Biochemist: The target is uracil-DNA glycosylase from Metamycoplasma: MTFNFKNFLEQEMKKTYFKNLTSLLVTRPNPKDILPPRNKVFAAYENFDFDNLKVILIGQDPYPTKGVADGLCFSSLEAKTPASLLNIFSEIQSSYPDVVFNSNCLQTWKDQGVLLMNKILTVDAWKPLSHKKFGWEIFNHNLLEELNNEYENIIYLLLGNEAKNFVLDLDLSAQHILATSHPSPLGCHKGFKGSKIFEKVNTKLKEIGKKEINWSTN

The starting minibinder is: DEEEDEEVIKILKRILKKYKKLVKKNPEAKKYVDIQVVELLKDLAGYDKKVRKRGIKIIDKFLREMKK

Predicted complex (target, then binder):
């Protein structure tokens, strides 16, 4: 049975936790300060080909500045590359010298089967993690449970302790785990730099008979 | 453990010192630096409570200094 995000969302919207989440969002004192824009909140899942799901990358919450977050974790609409994404690009380039990063938008990764999700899908401007425990964690955990029940051989790419902790109580026995420290300037020296983690993703994809990811961006 | 915690705090202070110097040389970089500092706050959430509280205090001090 193929996973369908629209059906999943419709079922979650009926649940008490989701109604509470909606109430919290609607009653924010500055609703224009909720990021990303409403039409981008589910961008990681909308128009994603779940039958081609290869990699799950989990971020925390959206960039808290207008015009930056596009609904994909680590992805940015700004010309100046954020520090964590810069470290990601540098690590990729160390394995793939010919890779080209024409933008900070990671849509081409999504198009190749990388689910670029955040644990928390919304945030108040300039107030990181301000929507923690609103219910997004439950929503995304339920989504991952359904994906794990429907598919096998998903590569969970876990960058940092928050991503590792988020999946601790999931049954990942049919999946593959690749993990290292967070790419931020604070965490990148604890294993992320020099890990070859993006090369390891492609090695695993080849082992399981799936097309490798071209890490270039448009 | 305690050595790891002190190393994290040392790295954080070094990063913020670099950001302060960048903004001093180029005031237009303040918006970019503010975004990076917010991302540091998010990264701290993955550390134990003692390190997280110390790191947040250091970042709060930096942000107050940068408003001047």
């Amino acid at each position: 049975m193929t996973f369908n995000f629209k059906n999943f969302l419709e079922q979650e919207m009926k649940k008490t936790y989701f109604k509470n989440l909606t109430s919290l969002l609607v009653t924010r004192p500055n609703p224009k300060d909720i990021l990303p824009p409403r039409n981008k909140v589910f961008a990681a899942y909308e128009n994603f080909d779940f039958d081609n799901l290869k990699v799950i990358l989990i971020g925390q919450d959206p960039y808290p500045t207008k015009g930056v977050a596009d609904g994909l974790c680590f992805s940015s609409l700004e010309a100046k590359t954020p520090a964590s994404l810069l470290n990601i690009f540098s690590e990729i380039q160390s394995s793939y010298p010919d890779v080209v990063f024409n933008s900070n938008c990671l849509q081409t990764w999504k198009d190749q089967g990388v689910l670029l999700m955040n644990k928390i899908l919304t945030v108040d401007a300039w107030k990181p993690l301000s929507h923690k425990k609103f219910g997004w964690e439950i929503f995304n955990h339920n989504l991952l449970e359904e994906l794990n029940n429907e598919y096998e051989n998903i590569i969970y790419l876990l960058l940092g302790n928050e991503a590792k902790n988020f999946v601790l109580d999931l049954d990942l026995s049919a999946q593959h785990i690749l993990a290292t420290s967070h790419p931020s300037p604070l965490g990148c020296h604890k294993g992320f730099k020099g890990s070859k983690i993006f090369e390891k993703v492609n090695t695993k994809l080849k082992e399981i008979g799936k097309k490798e990811i071209n890490w270039s961006t448009n | 453990d305690e050595e790891e915690d002190e190393e994290v705090i040392k790295i954080l202070k070094r990063i913020l010192k670099k950001y302060k110097k960048l903004v001093k040389k180029n005031p237009e970089a303040k918006k970019y630096v503010d975004i990076q500092v917010v991302e540091l706050l998010k990264d701290l959430a993955g550390y134990d409570k003692k390190v997280r509280k110390r790191g947040i205090k250091i970042i709060d001090k930096f942000l107050r200094e940068m408003k001047k």

All structures here, and every gain, loss or tie in binding, are computed rather than measured.

Is the binder's Lys42 to Tyr variant predicted to bind less well than the starting design?

Structural biologist: Yes, weaker binding is predicted. Lys42, on the binder's second helix, forms a salt bridge with target Asp61, hydrogen-bonds to its backbone, and lies against target Gln60 and Pro128. With tyrosine, the binder cannot be placed reliably. Presumably a neutral ring cannot replace the positive charge beside Asp61.

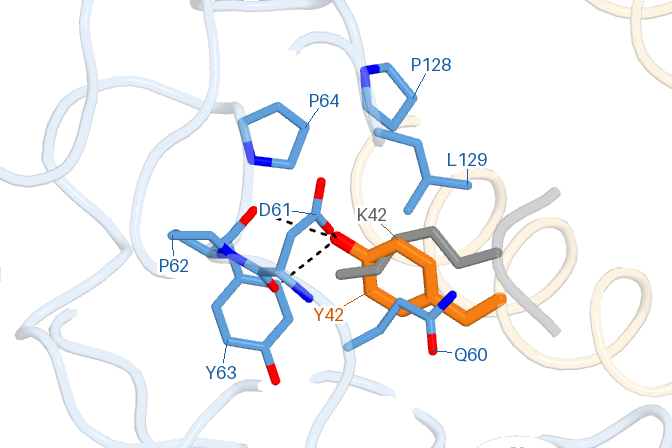
Lys42 to Tyr, with the old side chain gray, the new one orange, and target residues including Gln60, Asp61 and Pro128 blue. Dashes in these pictures mark polar contacts in a single prediction; the description keeps to bonds found in a majority of the models.

Biochemist: Is Asp43 to Leu expected to increase affinity for the target?

Structural biologist: No; a decrease is expected. Asp43, next along the helix, hydrogen-bonds to target Ser184 and touches His182 and Leu186. The variant has no dependable docking position. Leucine's side chain cannot form that hydrogen bond, which may explain the loss.

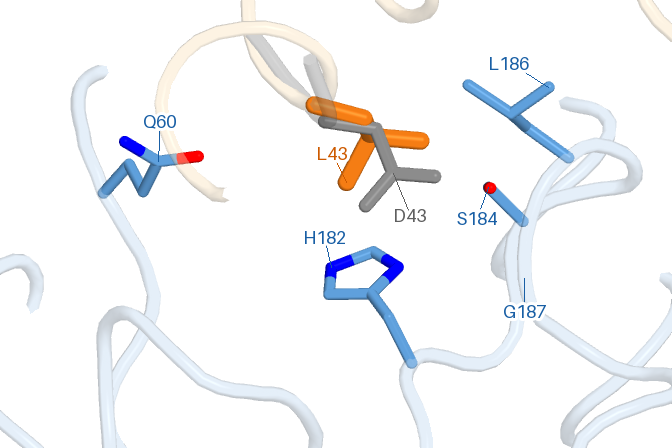
Asp43 to Leu, with target His182, Ser184 and Leu186.

Biochemist: True or false: compared with the baseline, Gln36 to Phe changes predicted binding very little.

Structural biologist: False; predicted binding deteriorates. Gln36, also on the second helix, rests against target Pro82 and hydrogen-bonds to the backbone of Ala83. Phenylalanine is bulkier and lacks a polar group, and either could matter, but the modelled complex is too uncertain to say.

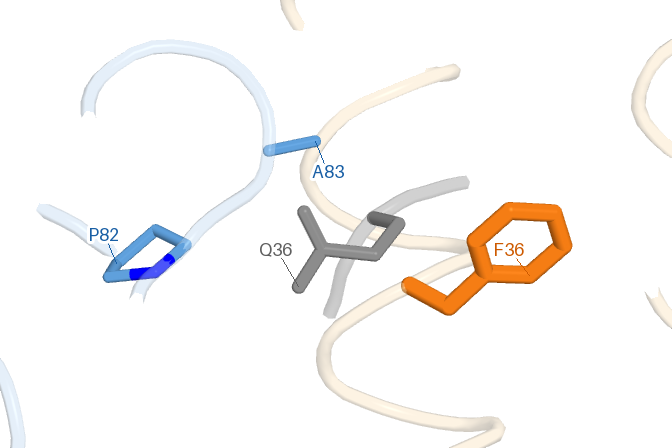
Gln36 to Phe, with target Pro82 and Ala83.

Biochemist: Characterise the binding outcome of Glu39 to Lys.

Structural biologist: Severely impaired binding is predicted. Glu39 reaches from the second helix to target Tyr63, and with lysine no convincing arrangement emerges. Reversing the charge may be the problem, though that contact alone does not explain so large a loss.

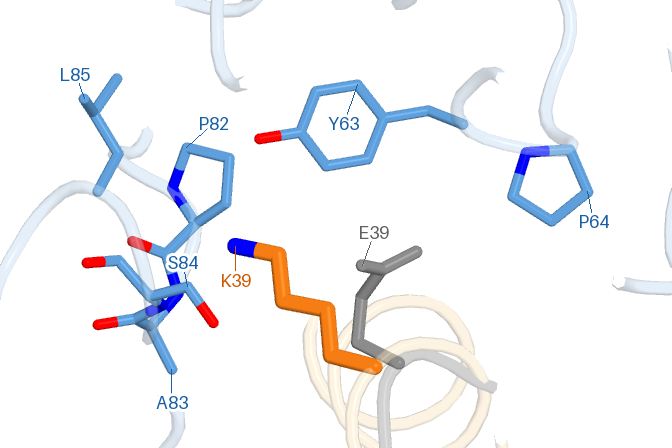
Glu39 to Lys, laid onto the earlier design's pose, with target Tyr63, Ala83 and Ser84.

Biochemist: Would the Gly46 to Gln variant be expected to bind less well than the baseline?

Structural biologist: No, comparable binding is expected. Gly46 ends the second helix, its backbone hydrogen-bonded to target Asn161. Glutamine gives up that bond and instead lies against target Glu162 and His182. The gains and losses seem to cancel, and the starting design remains the baseline.

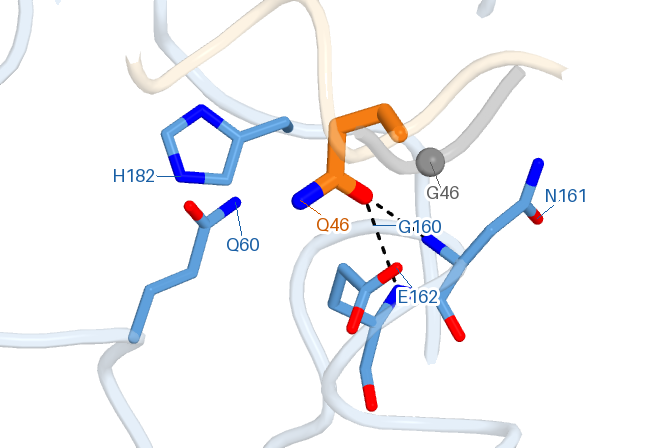
Gly46 to Gln, with target Asn161, Glu162 and His182.

Biochemist: Is Gln36 to Asn expected to increase affinity?

Structural biologist: Yes, an increase is expected. Asparagine keeps the hydrogen bond to the backbone of target Ala83 and settles against that residue instead of Pro82, which binder Ile35 now touches. An amide one carbon shorter may let the helix fit more snugly. This variant becomes the baseline.

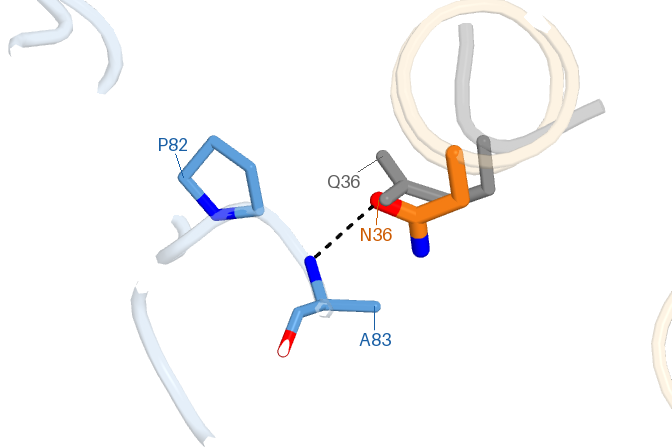
Gln36 to Asn, with target Pro82 and Ala83.

Biochemist: True or false: against this baseline, Tyr47 to Gln changes modelled binding very little.

Structural biologist: False; predicted binding deteriorates sharply. Tyr47, in the loop after the second helix, leans on target Leu186 and Lys190, whereas glutamine only grazes Lys190. The broad ring probably covers the leucine and the lysine's carbon chain in a way a flexible amide cannot.

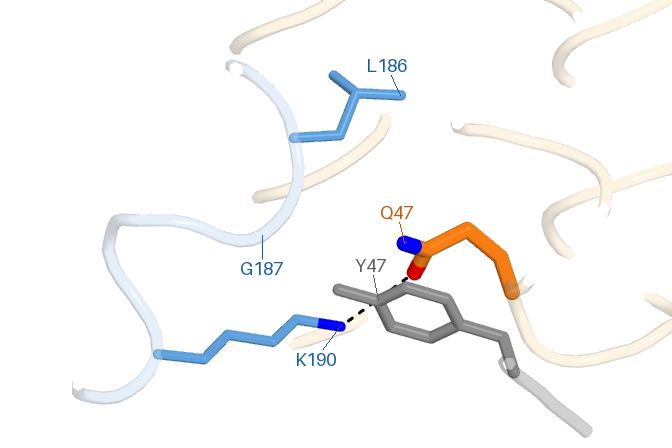
Tyr47 to Gln, with target Leu186, Gly187 and Lys190.

Biochemist: How would you characterise the outcome of Asn36 to Ile?

Structural biologist: Impaired binding is predicted. Isoleucine cannot make asparagine's hydrogen bond to target Ala83 and finds no lasting contact of its own. Binder Ile35 also loses target Tyr63 and Pro82, and binder Lys31 loses its salt bridge to target Glu78. Asparagine may therefore help position this whole stretch.

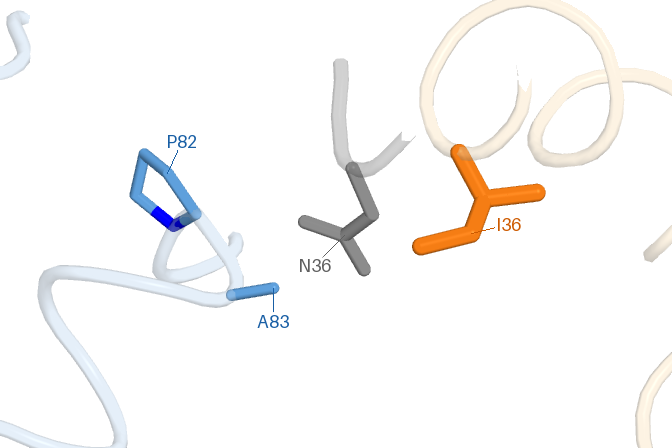
Asn36 to Ile, with target Pro82 and Ala83.

Biochemist: Is weaker binding expected from Glu39 to Val?

Structural biologist: Yes, much weaker binding is expected. In the current baseline, Glu39 touches target Tyr63 and hydrogen-bonds to the backbones of Ala83 and Ser84 and to the serine's side chain. With valine, the binder's placement is unresolved. Neither valine nor lysine can accept hydrogen bonds as a carboxylate does, a plausible reason for both losses.

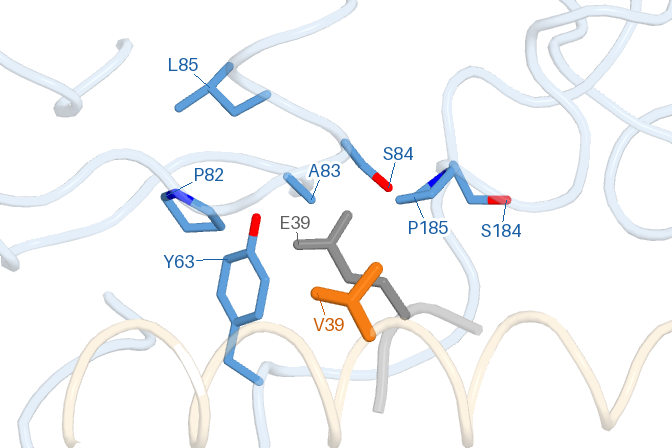
Glu39 to Val, with target Tyr63, Ala83 and Ser84.

Biochemist: Is Leu12 to Met expected to increase affinity?

Structural biologist: No; a decrease is expected. On the binder's first helix, either residue merely brushes target Leu186. Elsewhere, binder Glu4 gains a salt bridge to target Lys190, while binder Lys42 and Gly46 lose hydrogen bonds to target Pro62 and Asn161, respectively. The contacts at the mutation itself do not explain the result.

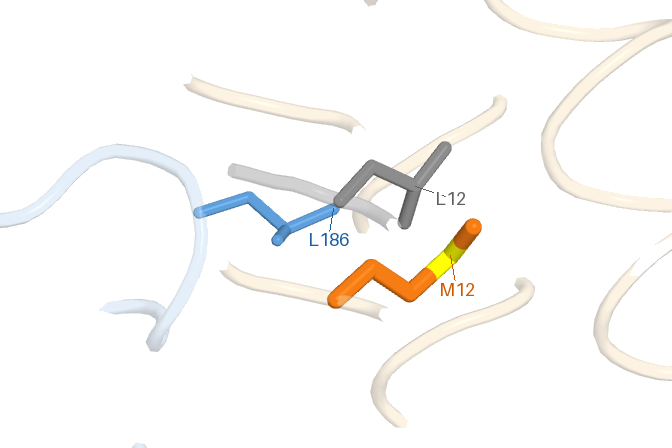
Leu12 to Met, with target Leu186.

Biochemist: True or false: Asn36 to Arg makes little difference to predicted binding.

Structural biologist: False; modelled binding deteriorates. Arginine still touches target Ala83, but its hydrogen bond goes to the backbone of Thr81. As with isoleucine, binder Lys31 and Ile35 lose contacts. Taken together, the variants here suggest a preference for a short amide that bonds to Ala83.

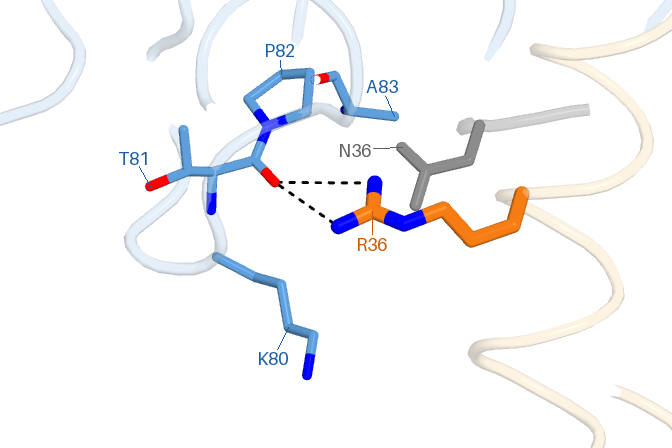
Asn36 to Arg, with target Thr81, Pro82 and Ala83.

Biochemist: Characterise the binding outcome of Ile35 to His.

Structural biologist: Binding is predicted to be impaired. Ile35, on the second helix, nestles among target Tyr63, Val68 and Pro82. Histidine retains Tyr63 and Pro82 but loses Val68. This largely nonpolar patch probably suits a branched hydrocarbon better than a polar ring.

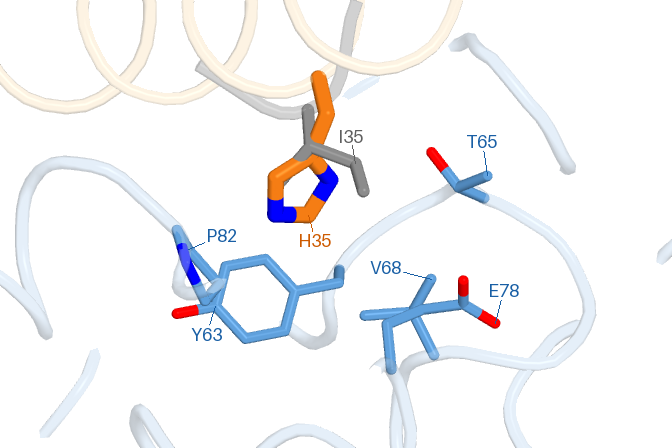
Ile35 to His, with target Tyr63, Val68 and Pro82.

Biochemist: Would the Leu40 to Asn variant be expected to bind less well than the baseline?

Structural biologist: Yes, far weaker binding is predicted. Leu40, on the second helix, sits against target Pro185. Asparagine keeps that contact, adds target Leu186 and hydrogen-bonds to its backbone, so the local contacts do not account for the drop. Perhaps stripping water from the amide costs more than the bond repays, or asparagine destabilises the helix.

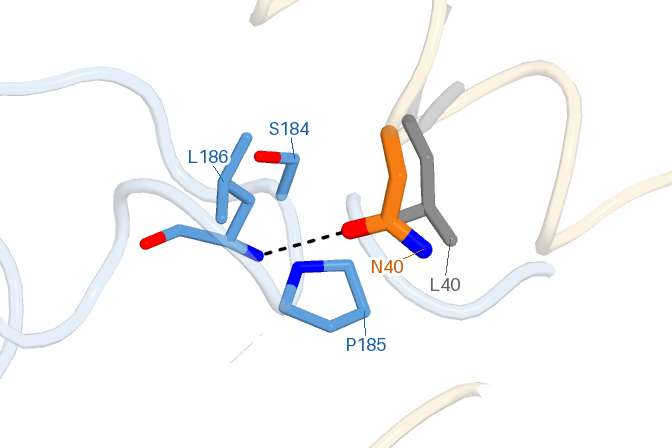
Leu40 to Asn, with target Ser184, Pro185 and Leu186.

Biochemist: Is Tyr32 to Trp expected to increase affinity?

Structural biologist: Yes, an increase is expected. In the baseline, Tyr32 on the second helix lies against target Lys80. Tryptophan keeps that contact, reaches Ala83 and hydrogen-bonds to the backbone of Thr81, as tyrosine does in the starting design. The larger ring may combine packing and hydrogen bonding more readily. Trp32 joins Asn36 in the baseline.

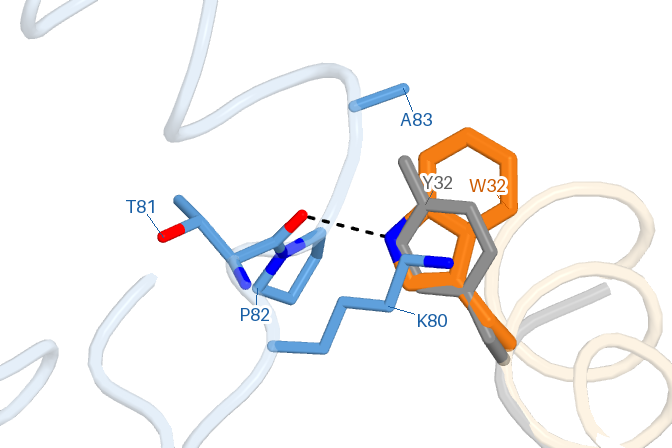
Tyr32 to Trp, with target Lys80, Thr81 and Ala83.

Biochemist: True or false: compared with that baseline, Val38 to Leu changes computed binding very little.

Structural biologist: False; predicted binding improves. Val38, on the second helix, touches target Pro64 and Pro128, and leucine extends to Trp126 as well. Binder Leu12 and Leu40 gain contact with target Leu186 as binder Val8 loses it, and Trp32 slips off target Ala83. The longer side chain likely fills the space among the target's rings better, and leucine generally favors helices more than valine does. The mutation is kept.

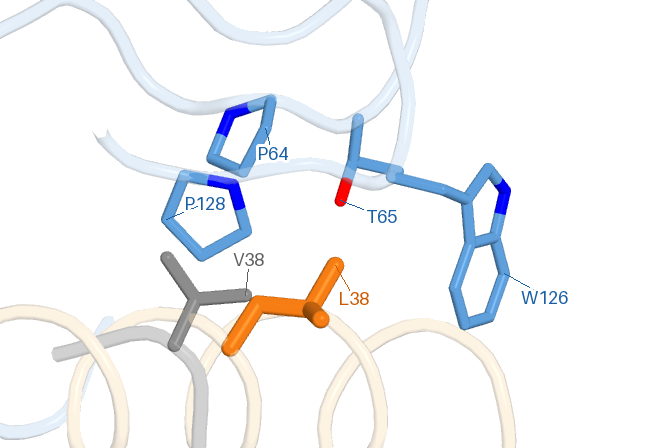
Val38 to Leu, with target Pro64, Trp126 and Pro128.

Biochemist: Which design comes out best overall?

Structural biologist: The one carrying Tyr32 to Trp, Gln36 to Asn and Val38 to Leu. It is predicted to bind far better than the start, and its interface is modelled with confidence.

Its sequence is: DEEEDEEVIKILKRILKKYKKLVKKNPEAKKWVDINVLELLKDLAGYDKKVRKRGIKIIDKFLREMKK

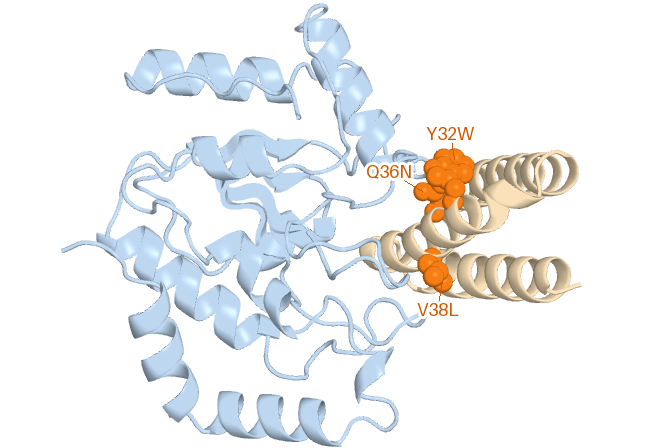
The whole final complex, with the target pale blue, the binder pale orange, and side chains that differ from the start as orange spheres.

Biochemist: So what does this target want from a binder?

Structural biologist: The predictions favor an interface carried mainly by the second helix, with specific polar groups. They favor a positive charge at binder position 42 for target Asp61, aspartate at 43 for target Ser184, and a short amide at 36 for the backbone of target Ala83. Glutamate is favored at 39, although in the final model its only contact is with target Tyr63.

Around these, they favor aliphatic side chains: isoleucine at 35 for the target's Tyr63, Val68 and Pro82 patch, leucine at 38 for its Pro64, Trp126 and Pro128 patch, and leucine at 40 near its Pro185 and Leu186. Aromatic rings suit the two ends, with tryptophan at 32 against target Lys80 and tyrosine at 47 beside target Leu186. On the first helix, leucine is preferred to methionine at 12.

The predictions argue against swapping the charged residues at 39, 42 and 43 for hydrophobic ones, reversing the charge at 39, or putting bulky or nonpolar residues at 36. They also disfavor the polar replacements tried at 35, 40 and 47, even where one adds a hydrogen bond.